Side-chain replacements in an antibody Fv against an Actinoplanes PEGA domain protein

The target is a PEGA domain-containing protein from Actinoplanes, and the sequence used may be just one domain of it. Its site spans several loops, neighbouring strands and a short helical stretch, mixing hydrophobic and charged side chains.

Target sequence: MTVIATLTVERPAGAWLDRARAFQIVVDGEVKGAVRCGREISLALPPGTHTVRAQLDWTGSPDLPVHLGPGATVRLRVEPRGARHAVGRNYLRLTRVA

Starting Fv: VH: QVQLQQPGAELVKPGASVKLSCKASGYTDTFYNINWVKQRPGQGLEWIGNVVFEFGVANYNEKFKNKATLTVDTSSSTAYMQLSSLTSDDSAFYYCVRLRFFTLYYWGQGTLVTVSA VL: EIVMTQAAPSVPVTPGESVSISCRSSKSLSDSFGYTYLNWFLQRPGQSPQLLIYRLSNRASGVPDRFSGSGSETAFTLRTSRVEAEDVGVYYCMQSVGDLFTFGSGTKLELK

Backbone model:
């Protein structure tokens, strides 16, 4: 019997030029949802190690390995890095906050 | 529906510069990535570079960094590519293309640039 | 720079046949997430290129299901079944792995 874990991804509010876009949250190669500016998303996942990425049409974050214990909750934050990064593949930053 | 509108042709003299336009319509946001692609008549495709609309930040294929300058004008929803110091090697179709799904998804019709004396 | 190679400059076909077009890359086009950044385009005579397949095997909107893409890290195949007259043109593969996109030289599909 697998005790489901929770991955929560929060996106800080702000006056960003990209604020109308939702950031896709990808877990283990599969888009699991998207998070809009000032909102968060919570995903039920099996325990174990998962690889998480945030992405847009052409850019995103580096892959982030996340370990989820049974029944655990892990909280990540997704945010833009800065305008100079928008042209490439690493415009977004995904970090663990809890 | 997304559309990228380009003028059909430009006739220019060697040594001059030309500024090609790419007007975007059908968008509901201002945060997107416009790419430029060169094709000599009857030849293959070369990626020139891209610019992120509204920020104006551009990235270039090293082959073109001293030839092309990519800019945007947010008030008119138009991306521009300026080609400098034109020679006959610059005679080609130039396409603007919006990037989506990590690839060149929405193509303009292209502008034929002809460089002749 | 990642070099994309299409060894066959043309492929003759009879209408109604199935055809495969090959493409190779000088480096892996896959990331650790399992995305493979290999794309296929068709340029019909007198037209701008049209995206057919993105990220290895995903059909772009409006592309008939007779087109399919497959492959592995450095070797790729575009298939089209039951070739029609509108399938005539030049097929390009392209990699979009990083900050520099590169195309193959193209493979012309010609009716016999």
């Amino acid at each position: 019997m697998t005790v489901i874990a929770t991955l929560t991804v929060e996106r800080p509010a702000g006056a960003w030029l990209d604020r109308a876009r939702a950031f896709q949250i990808v877990v283990d190669g599969e888009v699991k949802g998207a998070v809009r500016c000032g909102r968060e998303i919570s995903l039920a996942l099996p325990p174990g190690t998962h690889t998480v990425r945030a992405q847009l049409d052409w850019t995103g974050s580096p892959d982030l390995p996340v370990h989820l214990g049974p029944g655990a909750t892990v909280r990540l934050r997704v945010e833009p890095r800065g305008a100079r990064h928008a042209v490439g593949r690493n415009y977004l930053r995904l970090t663990r906050v809890a | 529906q997304v559309q990228l509108q380009q003028p059909g042709a430009e006739l220019v003299k060697p040594g001059a510069s030309v500024k090609l336009s790419c007007k975007a319509s059908g968008y509901t946001d201002t945060f997107y990535n416009i790419n430029w692609v060169k094709q000599r008549p009857g030849q293959g495709l070369e990626w020139i570079g891209n610019v992120v609309f509204e920020f104006g930040v551009a990235n270039y294929n090293e082959k073109f960094k001293n030839k092309a300058t990519l800019t945007v004008d947010t008030s008119s929803s138009t991306a521009y590519m300026q080609l400098s110091s034109l020679t006959s090697d610059d005679s080609a179709f130039y396409y603007c293309v919006r990037l989506r799904f990590f690839t060149l998804y929405y193509w303009g019709q292209g502008t034929l640039v002809t460089v002749s004396a | 720079e990642i070099v994309m190679t299409q060894a066959a400059p043309s492929v003759p076909v009879t209408p109604g046949e199935s055809v495969s077009i090959s493409c190779r890359s000088s480096k892996s086009l896959s990331d650790s997430f399992g995305y493979t950044y290999l794309n296929w385009f068709l340029q019909r005579p007198g037209q701008s290129p049209q995206l057919l397949i993105y990220r290895l095997s995903n059909r772009a909107s409006g592309v008939p299901d007779r087109f399919s893409g497959s492959g592995s890290e450095t070797a790729f195949t575009l298939r089209t079944s039951r070739v029609e007259a509108e399938d005539v043109g030049v097929y390009y593969c392209m990699q979009s792995v990083g900050d520099l996109f590169t195309f193959g030289s193209g493979t012309k599909l010609e009716l016999k």

Binder residues are marked HC (heavy chain) or LC (light chain) and numbered sequentially along each chain, not by an antibody scheme. Unmarked residues belong to the target. Every structure and binding outcome here is computed, and nothing is measured. Each design is built on, and compared with, the best design so far.

Bearing LC Phe33→Met in CDR-L1, the binder is predicted to bind more strongly. The ring lies against Val26, Gly29, Thr51, Val52, Arg53 and Asp63, and methionine keeps these contacts while also reaching Asp28. A flexible chain may follow this strand-and-loop surface better than a rigid ring. The replacement is carried forward.

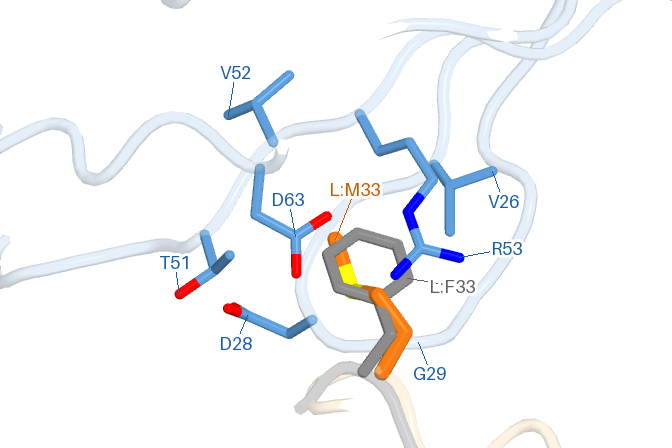
LC Phe33→Met beside Val26, Asp28, Thr51 and Arg53, with the old side chain gray, the new one orange and target residues blue. Dashes in these pictures mark polar contacts in a single prediction; the discussion ignores those that don't recur across predictions.

Per the model, combining HC Phe31→Leu, HC Asn33→Asp and HC Phe101→Leu probably lowers affinity. In CDR-H1, HC Phe31 nestles among Asp18, Arg21, Leu56, Trp58 and Tyr91. Leucine keeps the backbone hydrogen bond to Arg21 but packs against only Asp18 and Trp58. The other two positions keep their contacts, so lost packing is a plausible cause, though it is not isolated.

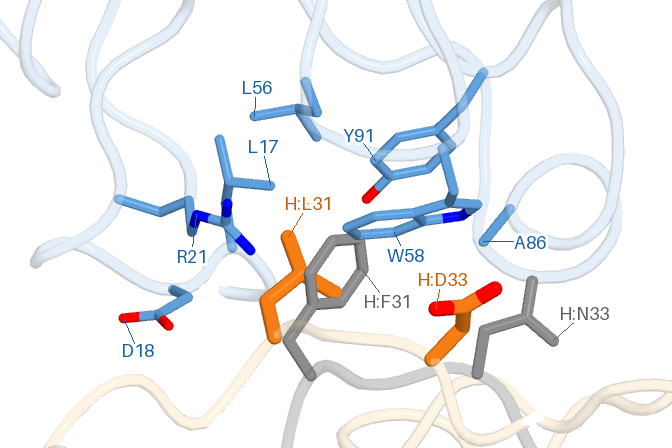
HC Phe31→Leu and HC Asn33→Asp with Asp18, Arg21, Leu56, Trp58 and Tyr91.

Note on HC Phe31→Trp, HC Leu99→Gly and LC Met33→Phe: predicted binding goes down sharply. The tryptophan loses Arg21, hydrogen bond included, and glycine in CDR-H3 leaves only a glancing contact with Trp58. The restored LC phenylalanine misses Val52 and Asp63. New hydrogen bonds from LC Tyr35 and LC Asp99 to the target backbone evidently do not compensate.

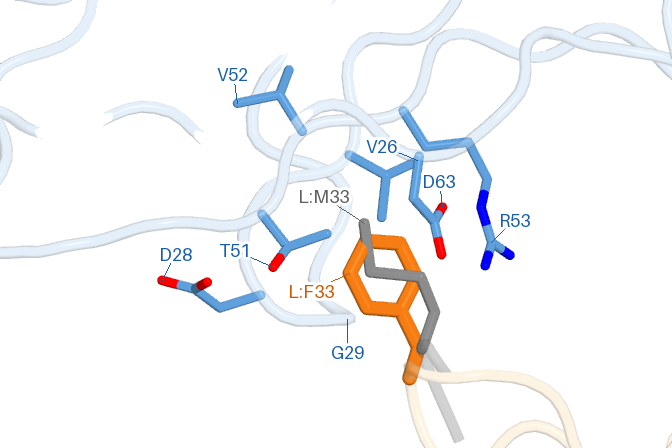
LC Met33→Phe with Val26, Val52, Arg53 and Asp63.

The HC Phe31→Tyr variant is modelled as a worse binder than the best design so far. Tyrosine holds on to Arg21, Leu56 and Trp58 but loses Asp18 and Tyr91. Since only a hydroxyl is added, the site seems closely fitted to phenylalanine, with little tolerance for extra length or polarity.

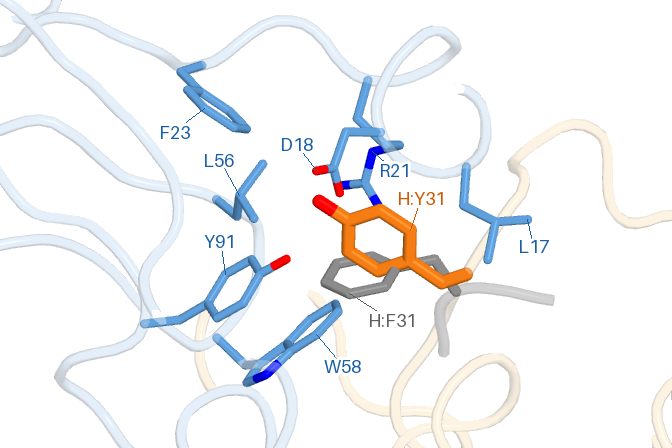
HC Phe31→Tyr among Asp18, Arg21, Leu56, Trp58 and Tyr91.

Under HC Val52→Ala, HC Val57→Leu and LC Met33→Tyr, computed affinity moves far downward. Beforehand, in CDR-H2, HC Val52 contacts Trp58, Ala86 and Val87, while HC Val57 contacts Ala83, Arg84 and Val87. The variant cannot be placed reliably on the target, so there are no new contacts to tell the three replacements apart.

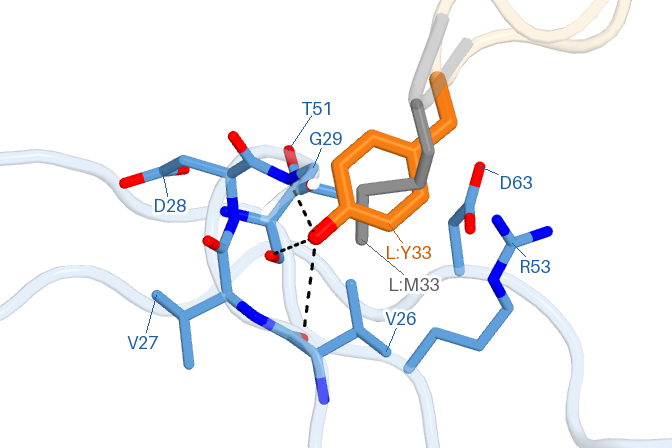
LC Met33→Tyr near Val26, Thr51, Arg53 and Asp63.

Together, HC Asn50→Phe, HC Val52→Trp and LC Ser32→Asp are predicted to destabilize the complex greatly. The binding geometry becomes uncertain, so any reason is tentative. Phenylalanine cannot make the hydrogen bond from HC Asn50 to the Val87 backbone, and tryptophan may crowd the space that valine fills. Aspartate also puts a negative charge where LC Ser32 hydrogen-bonds to Asp63.

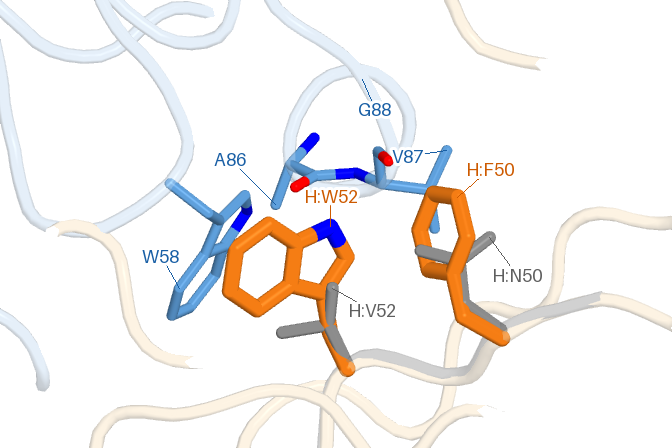
HC Val52→Trp and HC Asn50→Phe near Trp58, Ala86 and Val87, with the variant laid onto the earlier design's pose.

With HC Asp29→Gly, HC Phe31→Val and LC Tyr37→Phe, the binder is expected to bind much less strongly. Glycine gives up the salt bridge to Arg21. Valine keeps the backbone hydrogen bond to that arginine but packs only on Trp58. LC Phe37 still rests on Arg89, which suggests, without proving, that the damage lies in CDR-H1.

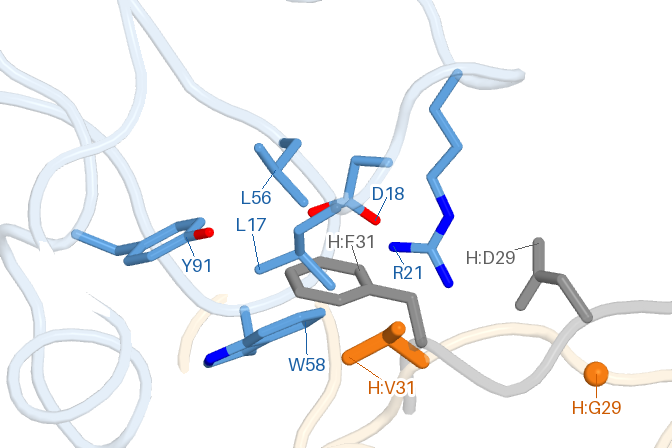
HC Phe31→Val and HC Asp29→Gly with Arg21, Leu56, Trp58 and Tyr91.

According to the model, HC Glu54→Tyr probably leaves affinity about the same. Both side chains lean on Leu17, so this CDR-H2 contact appears to need neither a charge nor a ring. The replacement is not kept.

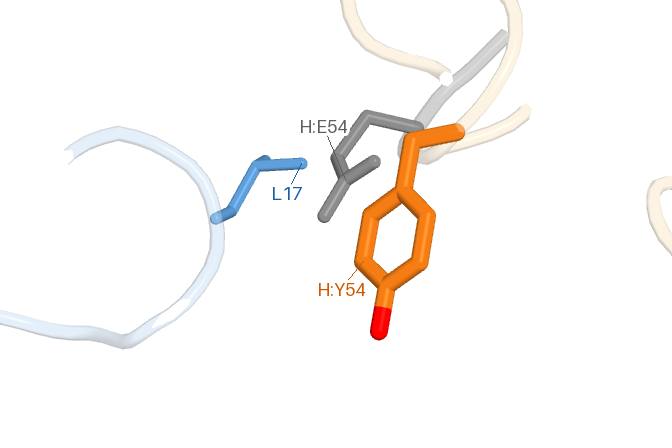
HC Glu54→Tyr beside Leu17.

For HC Asn33→Met, HC Asn50→Val and LC Tyr35→Met, predicted binding drops steeply. HC Met33 adds Val87 to the existing Trp58 contact, but HC Val50 loses the hydrogen bond to the Val87 backbone. LC Met35 no longer brushes Val31 or Gln55. Nearby, HC Val52 leaves Trp58, LC Met33 leaves Asp28 and LC Tyr37 leaves Arg89. Added hydrophobicity seems a poor trade here, though no single cause is isolated.

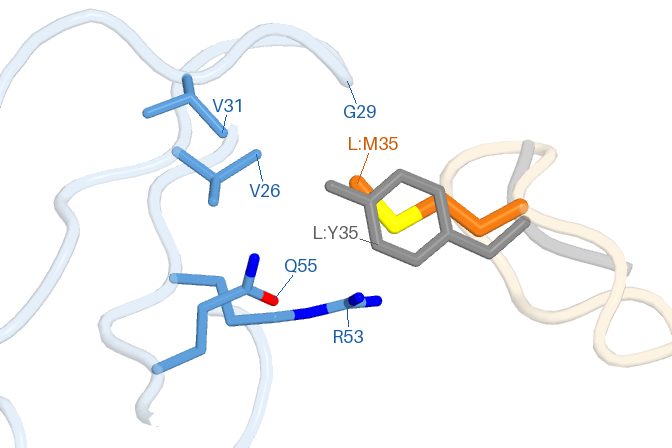
LC Tyr35→Met with Val26, Gly29, Val31, Arg53 and Gln55.

The variant with HC Leu99→Met, HC Arg100→Ser and HC Phe101→Asp is computed to be a better binder than the best design so far. Methionine preserves the packing on Trp58. Where the arginine and phenylalanine only graze Asp57, HC Ser100 now hydrogen-bonds to it and HC Asp101 pairs with it backbone to backbone. CDR-H3 may sit more snugly against this loop, but the credit belongs to the set. All three replacements are carried forward.

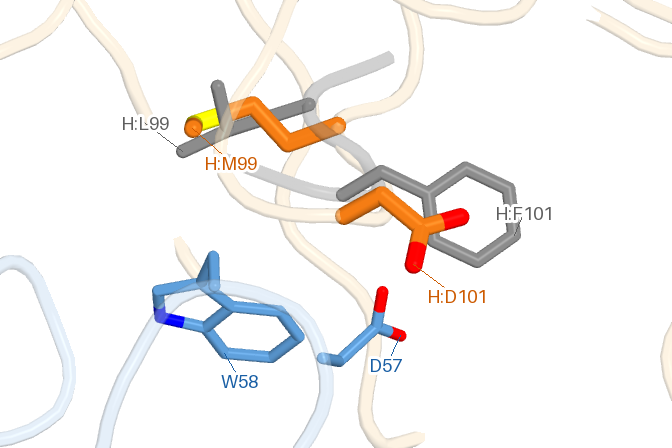
HC Leu99→Met and HC Phe101→Asp with Asp57 and Trp58.

Under HC Asn33→Leu, LC Asp31→Trp and LC Ser32→Tyr, modelled affinity falls a long way. Leucine still touches Trp58, but the LC tryptophan trades a salt bridge with Arg53 for packing on Arg89. The tyrosine abandons Asp63, lying on Arg53 and hydrogen-bonding to Asn90 and the Ser61 backbone. The backbone bonds from HC Asp101 and HC Phe102 to Asp57 disappear, as does the HC Asn50 bond to Val87, suggesting that the added bulk shifts the whole Fv.

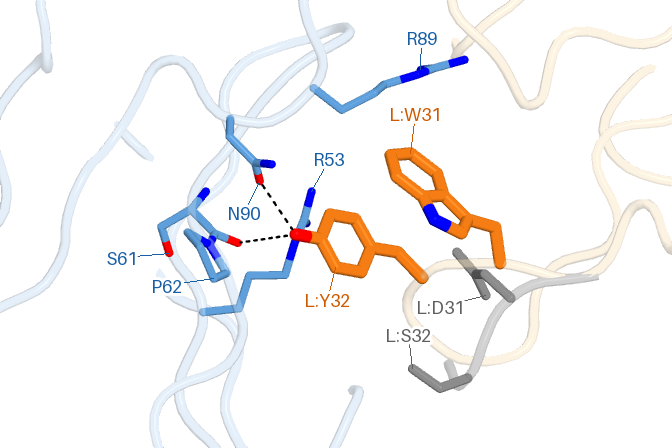
LC Ser32→Tyr and LC Asp31→Trp near Arg53, Ser61, Arg89 and Asn90, with the old binder laid onto the new pose.

The predicted outcome of LC Tyr37→Gly is a far less stable complex. The ring packs on Arg89, whereas glycine makes no lasting contact. HC Phe102 also loses Arg89, LC Asp31 loses its salt bridge to Arg53 and LC Met33 loses Val26, while HC Val57 gains Arg84. The ring probably braces its neighbours as well as touching the target.

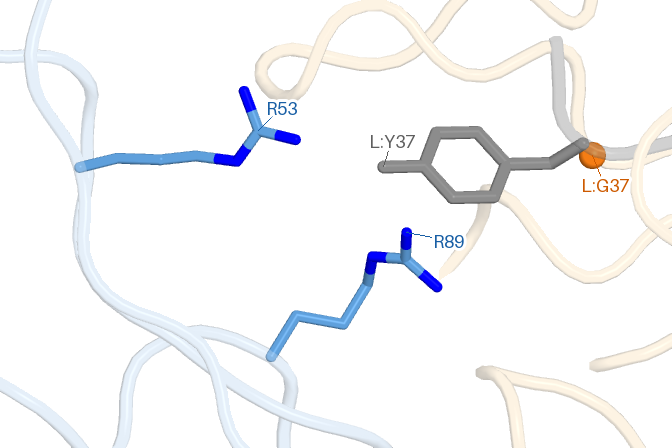
LC Tyr37→Gly with Arg53 and Arg89.

Bearing HC Asn59→Ser, the binder has roughly unchanged predicted strength. The shorter side chain still meets Val87, so the amide seems dispensable. Elsewhere HC Asp29 gains packing on Arg21 and LC Met33 loses Asp63. The asparagine stays.

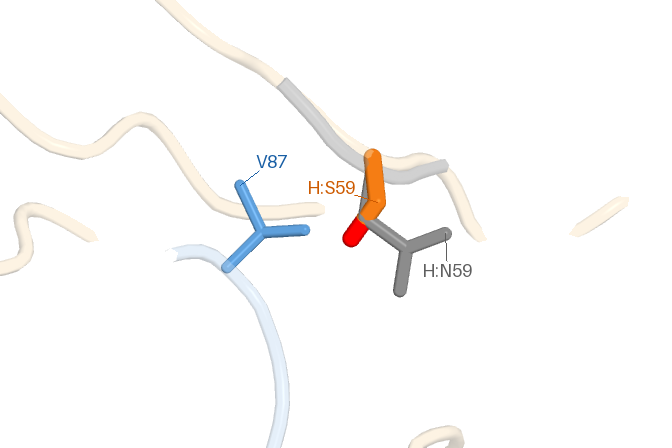
HC Asn59→Ser beside Val87.

Per the model, LC Ser32→Thr probably makes little difference to affinity. Threonine retains a hydroxyl and the hydrogen bond to Asp63, and its methyl group appears to be tolerated. LC Tyr37 gains a hydrogen bond to Arg89 without evident benefit. The serine is retained.

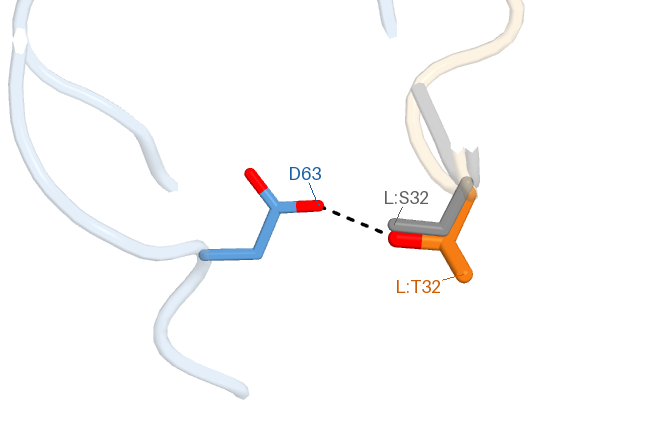
LC Ser32→Thr beside Asp63.

Note on HC Met99→Glu: computed binding goes down. Glutamate keeps the Trp58 contact and adds a salt bridge to Arg89, while LC Tyr37 loses its packing on that arginine. The cost of stripping water from a carboxylate beside Trp58, along with the lost ring contact, may outweigh the new ion pair.

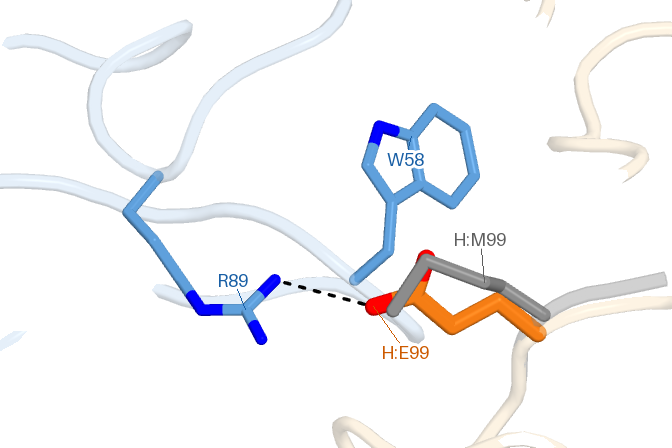
HC Met99→Glu with Trp58 and Arg89.

The combination of HC Asp29→Lys, HC Val52→Thr and LC Tyr37→Glu is modelled as a much worse binder than the best design so far. No dependable arrangement emerges, leaving only chemical inference. Lysine would face Arg21 with a like charge, threonine brings a hydroxyl to the hydrophobic patch of Trp58, Ala86 and Val87, and glutamate removes the ring from Arg89.

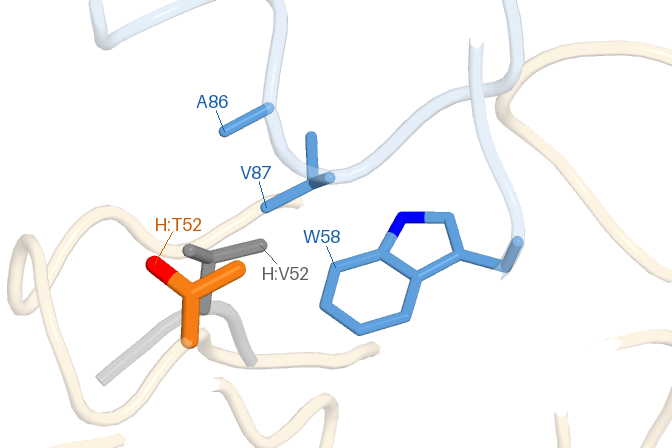
HC Val52→Thr with Trp58, Ala86 and Val87.

Under HC Ala58→Leu, HC Arg98→Leu and LC Tyr37→Ile, expected affinity moves steeply downward. HC Ala58 only skims Val87, whereas HC Arg98 forms a salt bridge with Asp57 despite lying near the positive Arg21. Losing that bridge and the ring on Arg89 could each matter, but the variant's placement is too uncertain to say.

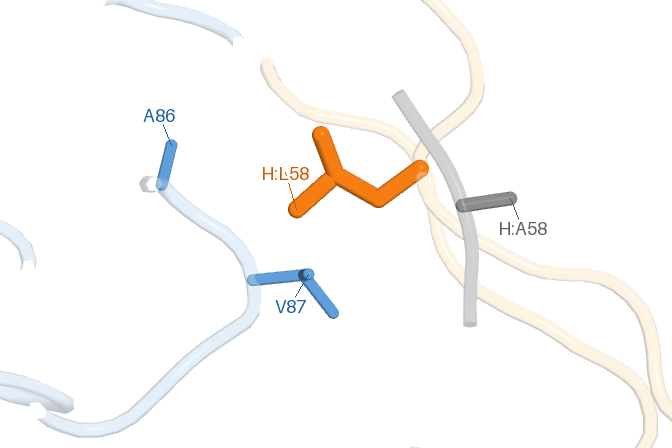
HC Ala58→Leu near Ala86 and Val87.

The best design overall carries LC Phe33→Met, HC Leu99→Met, HC Arg100→Ser and HC Phe101→Asp. It is predicted to bind far better than the starting Fv, and its interface is modelled with confidence.

Final Fv: VH: QVQLQQPGAELVKPGASVKLSCKASGYTDTFYNINWVKQRPGQGLEWIGNVVFEFGVANYNEKFKNKATLTVDTSSSTAYMQLSSLTSDDSAFYYCVRMSDFTLYYWGQGTLVTVSA VL: EIVMTQAAPSVPVTPGESVSISCRSSKSLSDSMGYTYLNWFLQRPGQSPQLLIYRLSNRASGVPDRFSGSGSETAFTLRTSRVEAEDVGVYYCMQSVGDLFTFGSGTKLELK

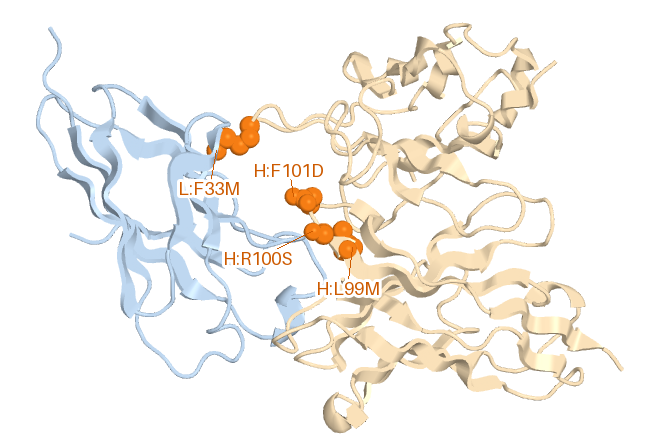
The whole final complex, with the target pale blue, the binder pale orange and side chains that differ from the start as orange spheres.

The predictions favor a binder that surrounds Trp58 with mostly hydrophobic side chains: HC Phe31, HC Val52, HC Met99 and HC Phe102. At the adjacent Asp57, they favor a salt bridge from HC Arg98, a hydrogen bond from HC Ser100 and backbone pairing from HC Asp101 and HC Phe102. On the light chain, they favor flexible LC Met33 across the strands and the ring of LC Tyr37 against Arg89.

The preferred design also keeps acidic HC Asp29 and LC Asp31 opposite Arg21 and Arg53, and HC Asn50 at the Val87 backbone, although these are only ever replaced in combination. Serine or threonine suits LC position 32 beside Asp63, and HC positions 54 and 59 tolerate the alternatives tried. The predictions argue against even a small enlargement of HC Phe31, an acid at HC position 99 and removal of the LC Tyr37 side chain. Less certainly, they argue against bulky or hydrophobic replacements that sacrifice existing hydrogen bonds and salt bridges.